The binder, a nanobody, covered a largely helical surface of a DUF2132 domain-containing protein, where several glutamates surround exposed aromatic side chains beside the C-terminal tail. All structures and effects on binding described here were predicted by a model, not measured in a laboratory.

Target sequence: MPEFRSKDPLHGVTLERILVELVEFYGWEELARRVNVRVFQHDPTVPSGLKFLRKTPWAREKVEQLYRHMLREHPR

Starting nanobody, numbered sequentially along the chain: QVQLVESGGGLVQAGDSLRLSCAASGLTFESYAMGWFRQAPGREREFVASITSRGFTRYGTDSVKGRFAISRDNAKNTMYLQMNSLKPEDTAVYYCAAREIFSPSSKYQYWGQGTQVTVSS

Co-folded model of the target and the binder:
Amino acid sequence: MPEFRSKDPLHGVTLERILVELVEFYGWEELARRVNVRVFQHDPTVPSGLKFLRKTPWAREKVEQLYRHMLREHPR
Amino acid sequence: QVQLVESGGGLVQAGDSLRLSCAASGLTFESYAMGWFRQAPGREREFVASITSRGFTRYGTDSVKGRFAISRDNAKNTMYLQMNSLKPEDTAVYYCAAREIFSPSSKYQYWGQGTQVTVSS
């Protein structure tokens, strides 16, 4: 998987970590509404979601942008 | 057995502050997102705030955001809600809740018994 550059807020952050944190923050139901893909709607799991995202560039991009949104709008 | 126990509620005057605590046992705390909900008589249960295991916070309304602050101490298995500038409309039973981050359901699975907060004018 491509790694984010050092200036990118996602630098050094794996796709797995992004998905885990989004699922924790939104839950599967809200995540599925925000990223409208079947794998998040039907028996969702982190492994199945990762498998789909790794082979589906448009969905991965949506997930990454949602994570950037979360970091901006809901800081620690 | 998973147990969530709220404390810190009481009767206060408008403008006062309270700090609620939620002590969790019987779970791996770091595997749970934690939340506060409240319910006033005759109203639906309302989302107040949530916090992820990594500390990202979310608040239910703009009136709560800026007055309330959710936090957690993973070493103590405890979540907190600091409530400042309390108003009579904050009067409710406040519930602590926990949601397992890997569950396929986005619903909170475990709930405390609640602690009463009453704010008089």

Initially, binder CDR2 lay across target E21, E24, F25 and Y26, while CDR3 reached target V20, E29, P44 and V46. Each step added one mutation to the reference, the best design up to that point.

The first step, S106N, replaced a CDR3 serine resting against target E29. Predicted binding went up, and the variant became the reference. The asparagine hydrogen-bonded to the backbone of target Y26, W28 and E29 and lay against G27. Its longer amide side chain probably reached main-chain groups that serine could not.

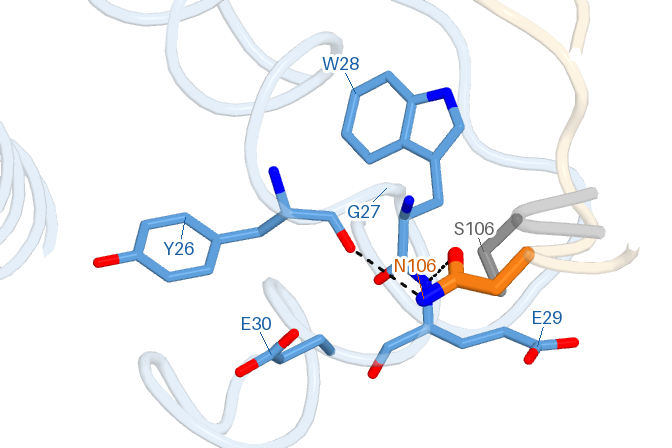
S106N is shown with the old side chain gray, the new one orange and target Y26 to E30 blue. Here and below, any dashes link polar atoms that lie close in one sampled model; a bond that most other predictions lack is treated as absent in the text.

F56R changed a CDR2 phenylalanine that contacted target F25, M70, L71 and R76. In silico, it raised affinity and was kept. The arginine still lay against target F25 and M70, and added a salt bridge to E21 and a hydrogen bond to the H74 backbone, while binder R54 switched its salt bridge from target E21 to E24. Combining a nonpolar stem with a charged tip apparently outweighed the nearby positive charge of target R76.

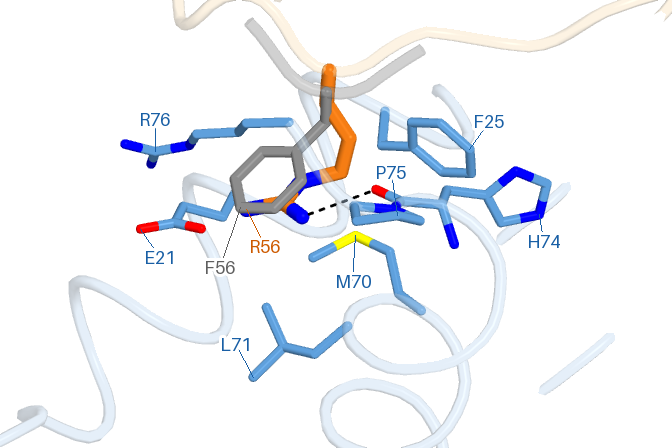
F56R is shown with target E21, F25, M70 and H74.

A33H enlarged a CDR1 alanine with no consistent target contact. Binding was expected to increase, and the histidine was carried forward. It only grazed target E24 and F25. Binder R54 moved clear of target R17, and binder R99 lost its hydrogen bond to target E24, but these changes did not clearly explain the gain.

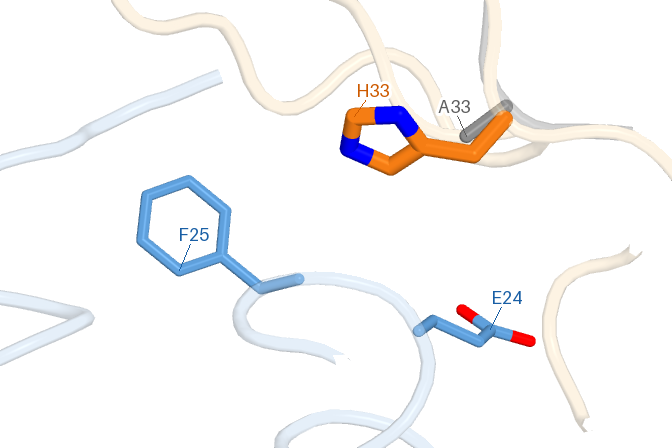
A33H is shown with target E24 and F25.

H33R exchanged that lightly contacting histidine for arginine. The modelled interaction lost much of its strength, so H33 stayed. The arginine brushed target E24 without forming a salt bridge, and the contacts offered no clear cause.

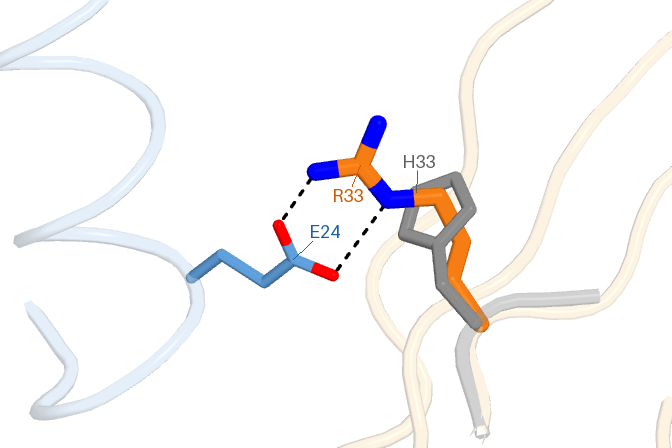
H33R is overlaid on the new pose beside target E24.

T57P altered a CDR2 threonine at the fringe of target F25, H74 and P75. Predicted binding went up, and the proline joined the reference. Its contacts remained faint, now including target R76, so it may have acted by stiffening the loop between binder R56 and R58.

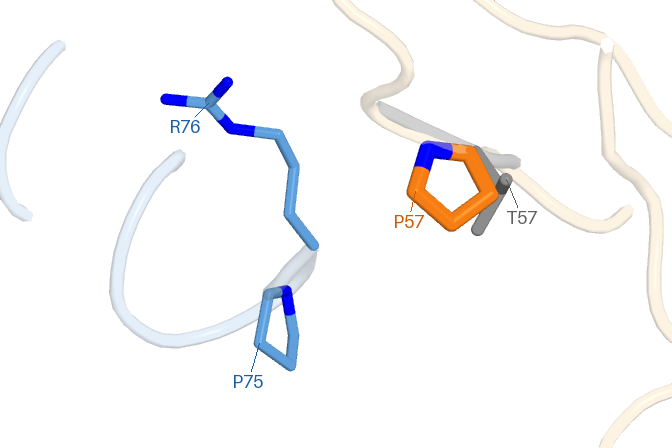
T57P is shown with target P75 and R76.

G55T gave a side chain to a CDR2 glycine that skimmed target R76. Computed affinity was about the same, and the reference kept glycine. Threonine touched that residue just as lightly, suggesting spare room with little to grip.

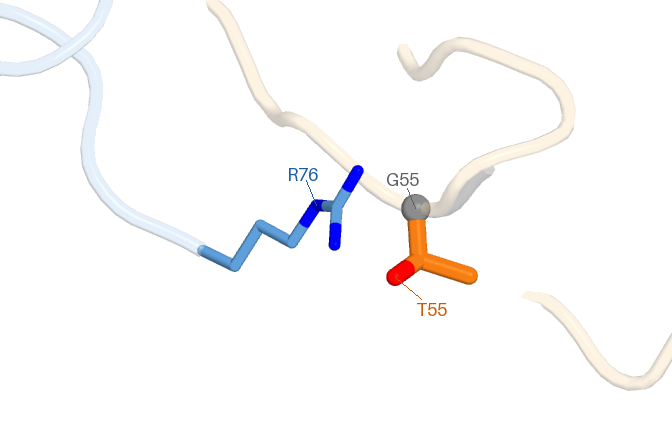
G55T is shown with target R76.

N106R replaced the asparagine bonded to the backbone of target Y26, W28 and E29. Binding was expected to decrease sharply, and the mutation was dropped. The nanobody adopted a different pose, with the arginine against target L71, H74 and R76. The long side chain presumably could not reproduce the close backbone fit.

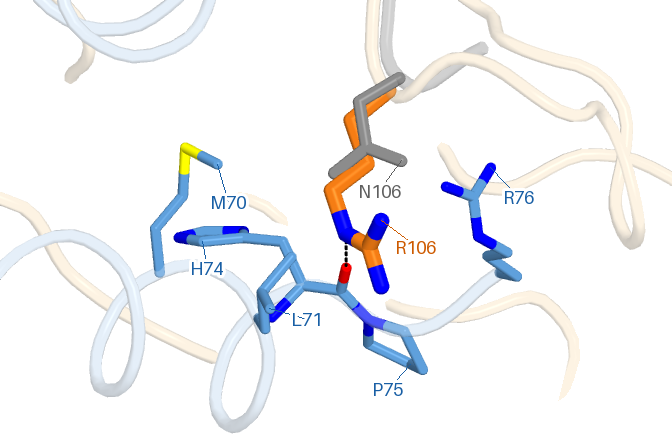
N106R is overlaid on the new pose beside target L71, H74 and R76.

P57D substituted aspartate for the proline bordering target F25 and the C-terminal tail. The modelled interaction became far weaker, and P57 stayed. No reliable pose emerged. Lost rigidity and an added negative charge near an acidic surface were both possible causes.

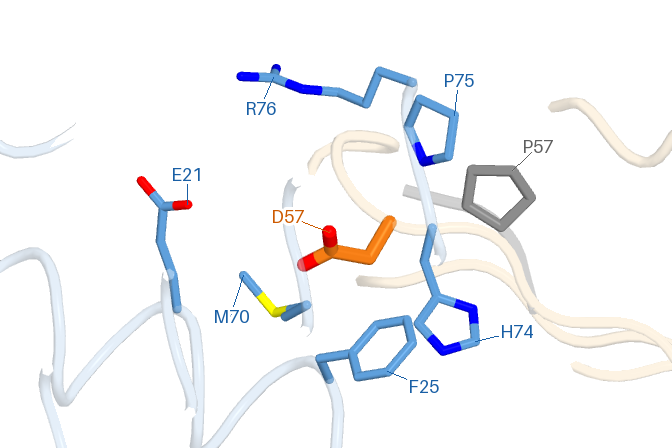
P57D is placed on the earlier pose near target F25, H74 and P75.

R56F restored phenylalanine in place of the arginine that paired with target E21 and contacted F25, M70 and H74. Predicted binding went down, so R56 remained. The pose shifted, bringing the ring onto target F25, Y26 and E30, while binder R58 lost its aromatic contacts. This suggested that R56 helped hold CDR2 in register.

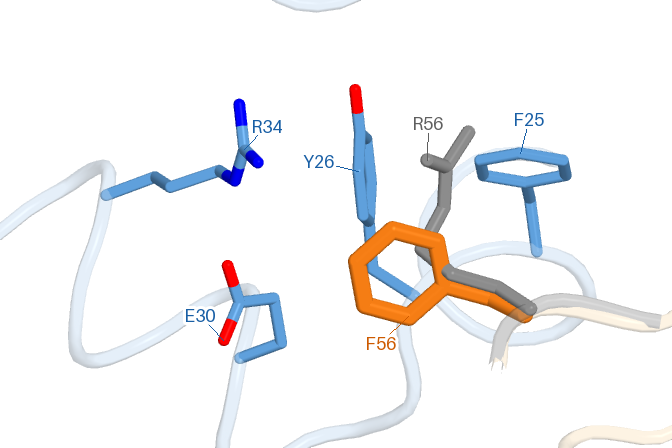
R56F is overlaid on the new pose beside target F25, Y26 and E30.

N106S returned the backbone-binding asparagine to serine. In silico, affinity fell steeply, and the reversion was discarded. In a shifted pose, serine scarcely reached target E29, and binder R56 lost target E21 and M70. The asparagine thus seemed to support the placement of CDR2 as well as its own loop.

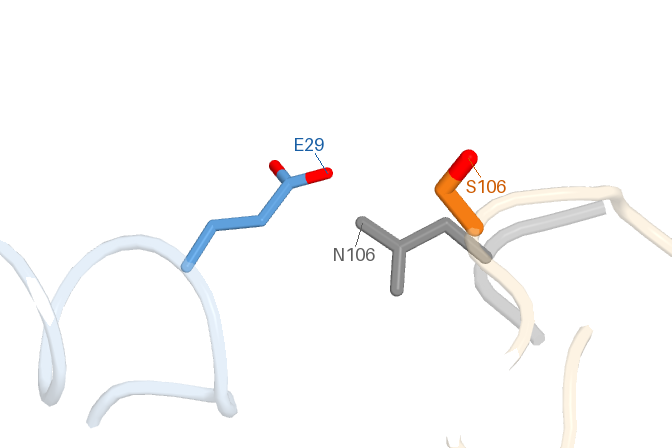
N106S is overlaid on the new pose beside target E29.

S105M lengthened a CDR3 serine in marginal contact with target E29. Binding was expected to fall far below the reference, which kept serine. The complex could not be modelled with confidence; a bulky residue may have disturbed the loop next to binder N106.

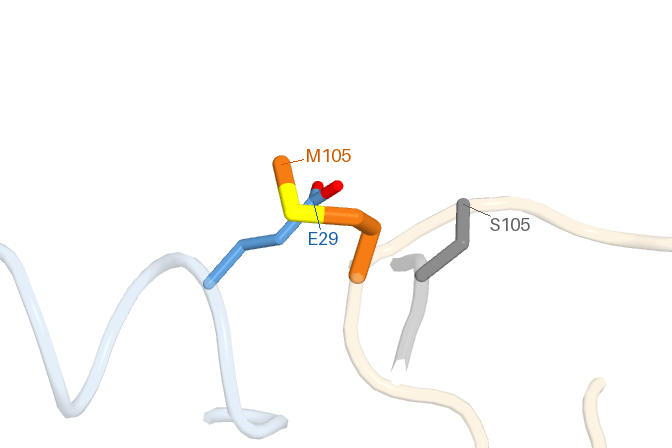
S105M is placed on the earlier pose near target E29.

R56Y put tyrosine where arginine bridged to target E21. The predicted interaction lost strength, and the reference was unchanged. Like phenylalanine, tyrosine settled on target F25, Y26 and E30 in a shifted pose. New hydrogen bonds to target E30 and R34 apparently did not repay the lost salt bridge and the lost packing of binder R58.

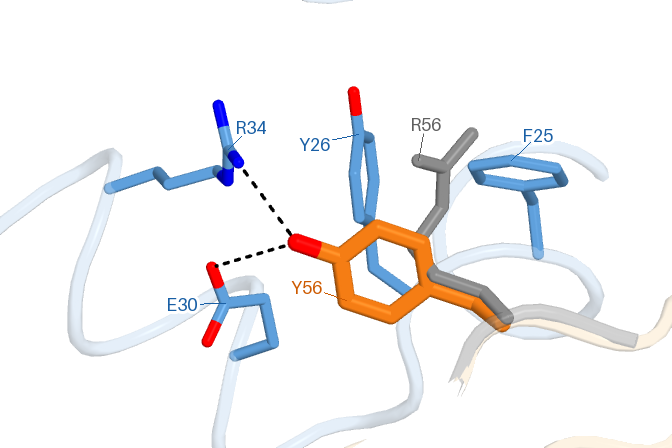
R56Y is overlaid on the new pose beside target F25, Y26, E30 and R34.

R56M swapped the same salt-bridging arginine for a flexible, uncharged chain. Predicted binding went down markedly, and R56 was retained. Methionine also moved onto target F25, Y26 and E30, implying that a long side chain was insufficient without the charged, hydrogen-bonding tip.

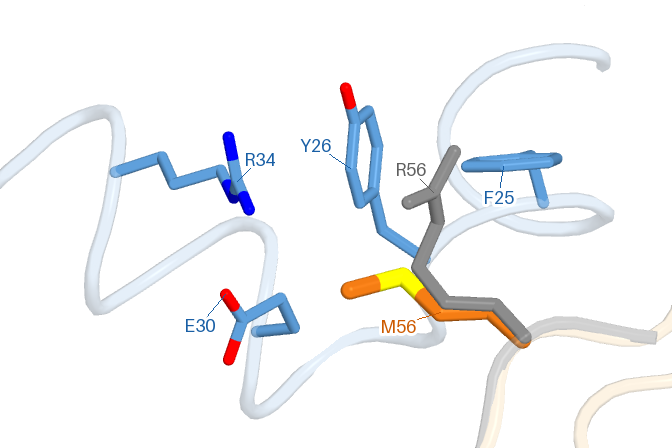
R56M is overlaid on the new pose beside target F25, Y26 and E30.

R58Y replaced a CDR2 arginine that lay on target F25 and Y26 and paired with E30, close to R34. Computed affinity dropped substantially, and the mutation was set aside. The pose was uncertain, but losing the salt bridge was a plausible cause.

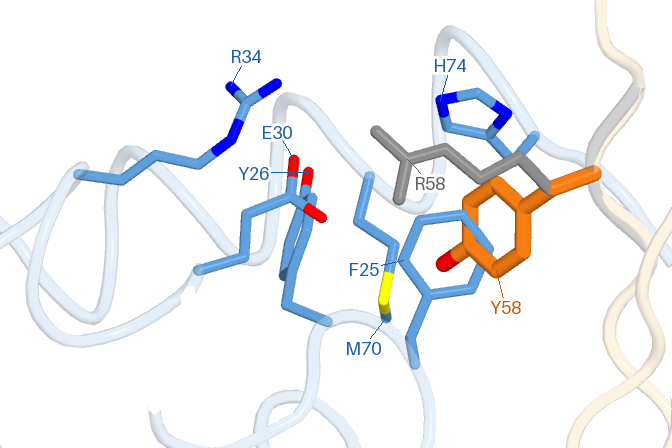
R58Y is placed on the earlier pose near target F25, Y26 and E30.

R54S shortened a CDR2 arginine that, in this reference, paired with target E21 and E24, made a backbone hydrogen bond with R76 and sat near R17. Binding was expected to stay level, and the reference kept R54. Serine hydrogen-bonded to target E24 and R76. These bonds, with less repulsion from target R17, may have offset the missing salt bridges.

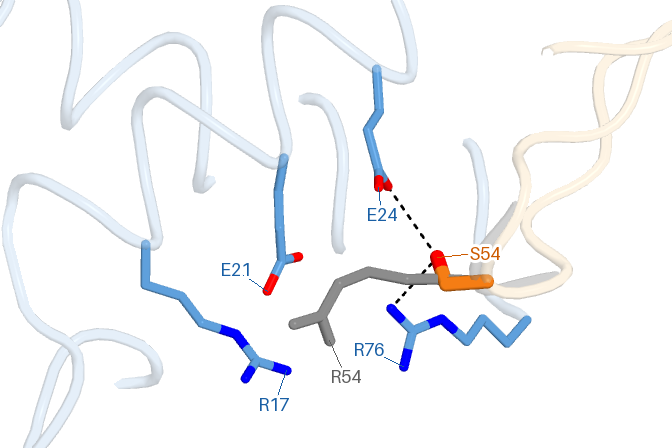
R54S is shown with target R17, E21, E24 and R76.

R58F substituted phenylalanine for the arginine spanning target F25, Y26 and E30. The modelled interaction weakened greatly, so R58 stayed. The pose shifted, leaving the ring against target E30, whose charge it could not complement, and binder R56 lost target E21 and M70. These two arginines appeared to position each other.

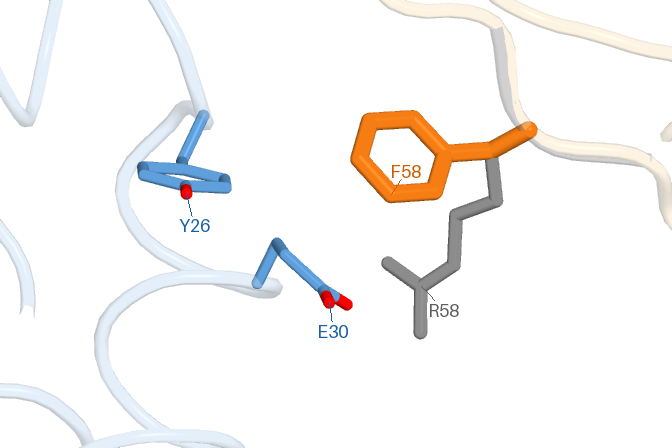
R58F is overlaid on the new pose beside target Y26 and E30.

S105R introduced a positive charge at the serine skirting target E29. Predicted binding went far down, and serine was kept. No dependable pose was found. Since methionine had also failed here, size probably mattered more than charge.

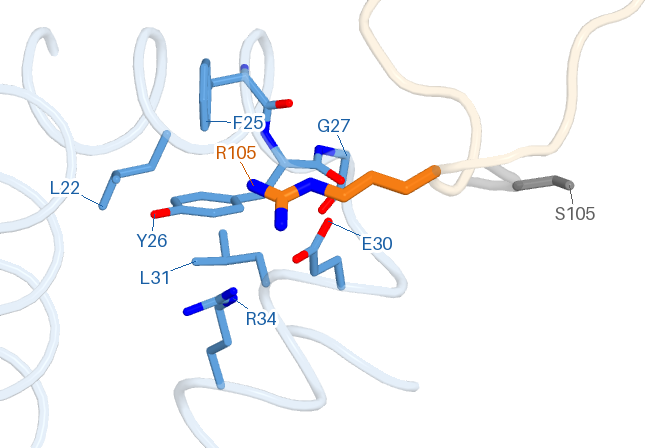
S105R is placed on the earlier pose near target Y26, G27 and E30.

R54W exchanged the arginine paired with target E21 and E24 for tryptophan. In silico, affinity was much lower, and the variant was rejected. Its placement was unresolved. Given that serine was tolerated, the large ring likely fitted poorly in this polar site.

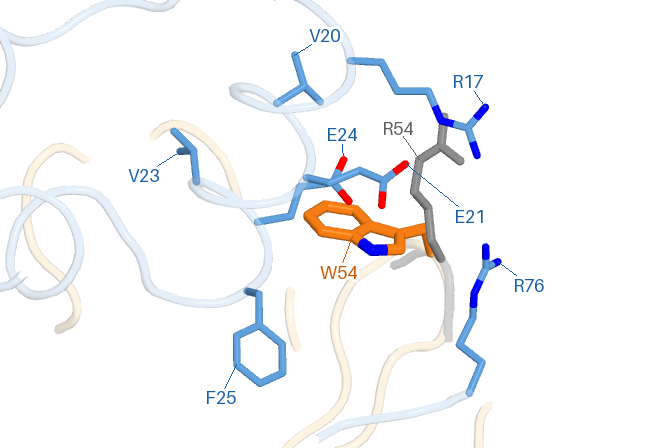
R54W is placed on the earlier pose near target R17, E21 and E24.

N106T put threonine in place of the asparagine holding the target backbone around W28. Binding was expected to decrease greatly, and N106 remained. There was no trustworthy pose, but a short hydroxyl side chain presumably could not replace the amide's hydrogen bonds.

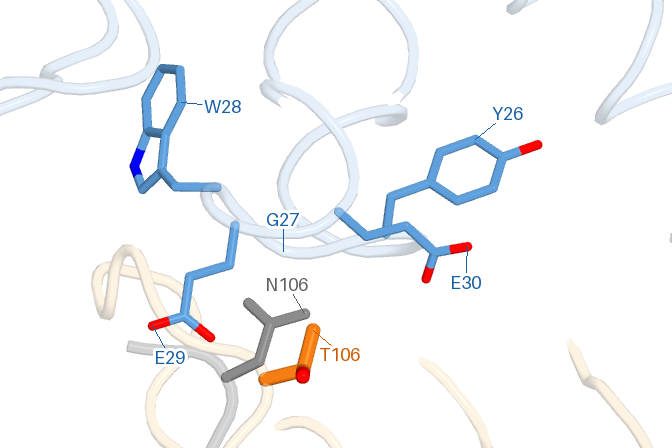
N106T is placed on the earlier pose near target Y26 to E30.

The best design overall was A33H/F56R/T57P/S106N, which had a confidently modelled interface and was predicted to bind far better than the starting nanobody.

Final sequence: QVQLVESGGGLVQAGDSLRLSCAASGLTFESYHMGWFRQAPGREREFVASITSRGRPRYGTDSVKGRFAISRDNAKNTMYLQMNSLKPEDTAVYYCAAREIFSPSNKYQYWGQGTQVTVSS

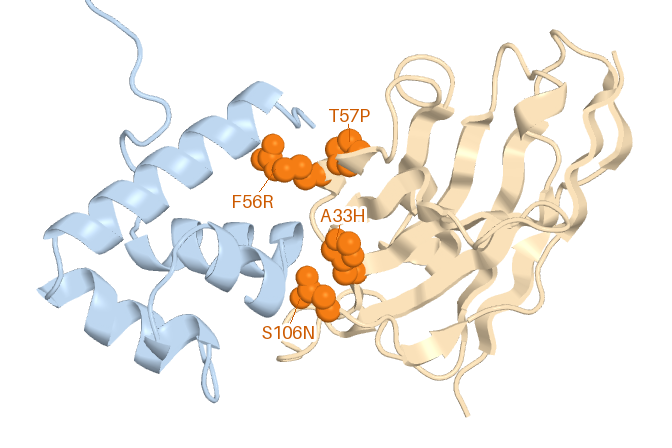
The final complex is shown with the target pale blue, the binder pale orange and the mutated side chains as orange spheres.

The predictions favored a binder anchored by both CDR2 and CDR3. In CDR2, arginines at 56 and 58 covered the target's nonpolar patch around F25 while pairing with target E21 and E30, respectively. In CDR3, asparagine at 106 bonded to the target backbone between Y26 and E29. Binder T52, I101, F102 and P104 supplied further packing but were never varied. Histidine at binder position 33 and proline at 57 were favored despite little direct contact, while 54 accepted serine and 55 accepted threonine. The predictions argued against uncharged replacements at 56, aromatic rings at 58, serine, threonine or arginine at 106, long side chains at 105, tryptophan at 54 and aspartate at 57. A nearby target glutamate was not reason enough for arginine, which was strongly disfavored at binder positions 33, 105 and 106.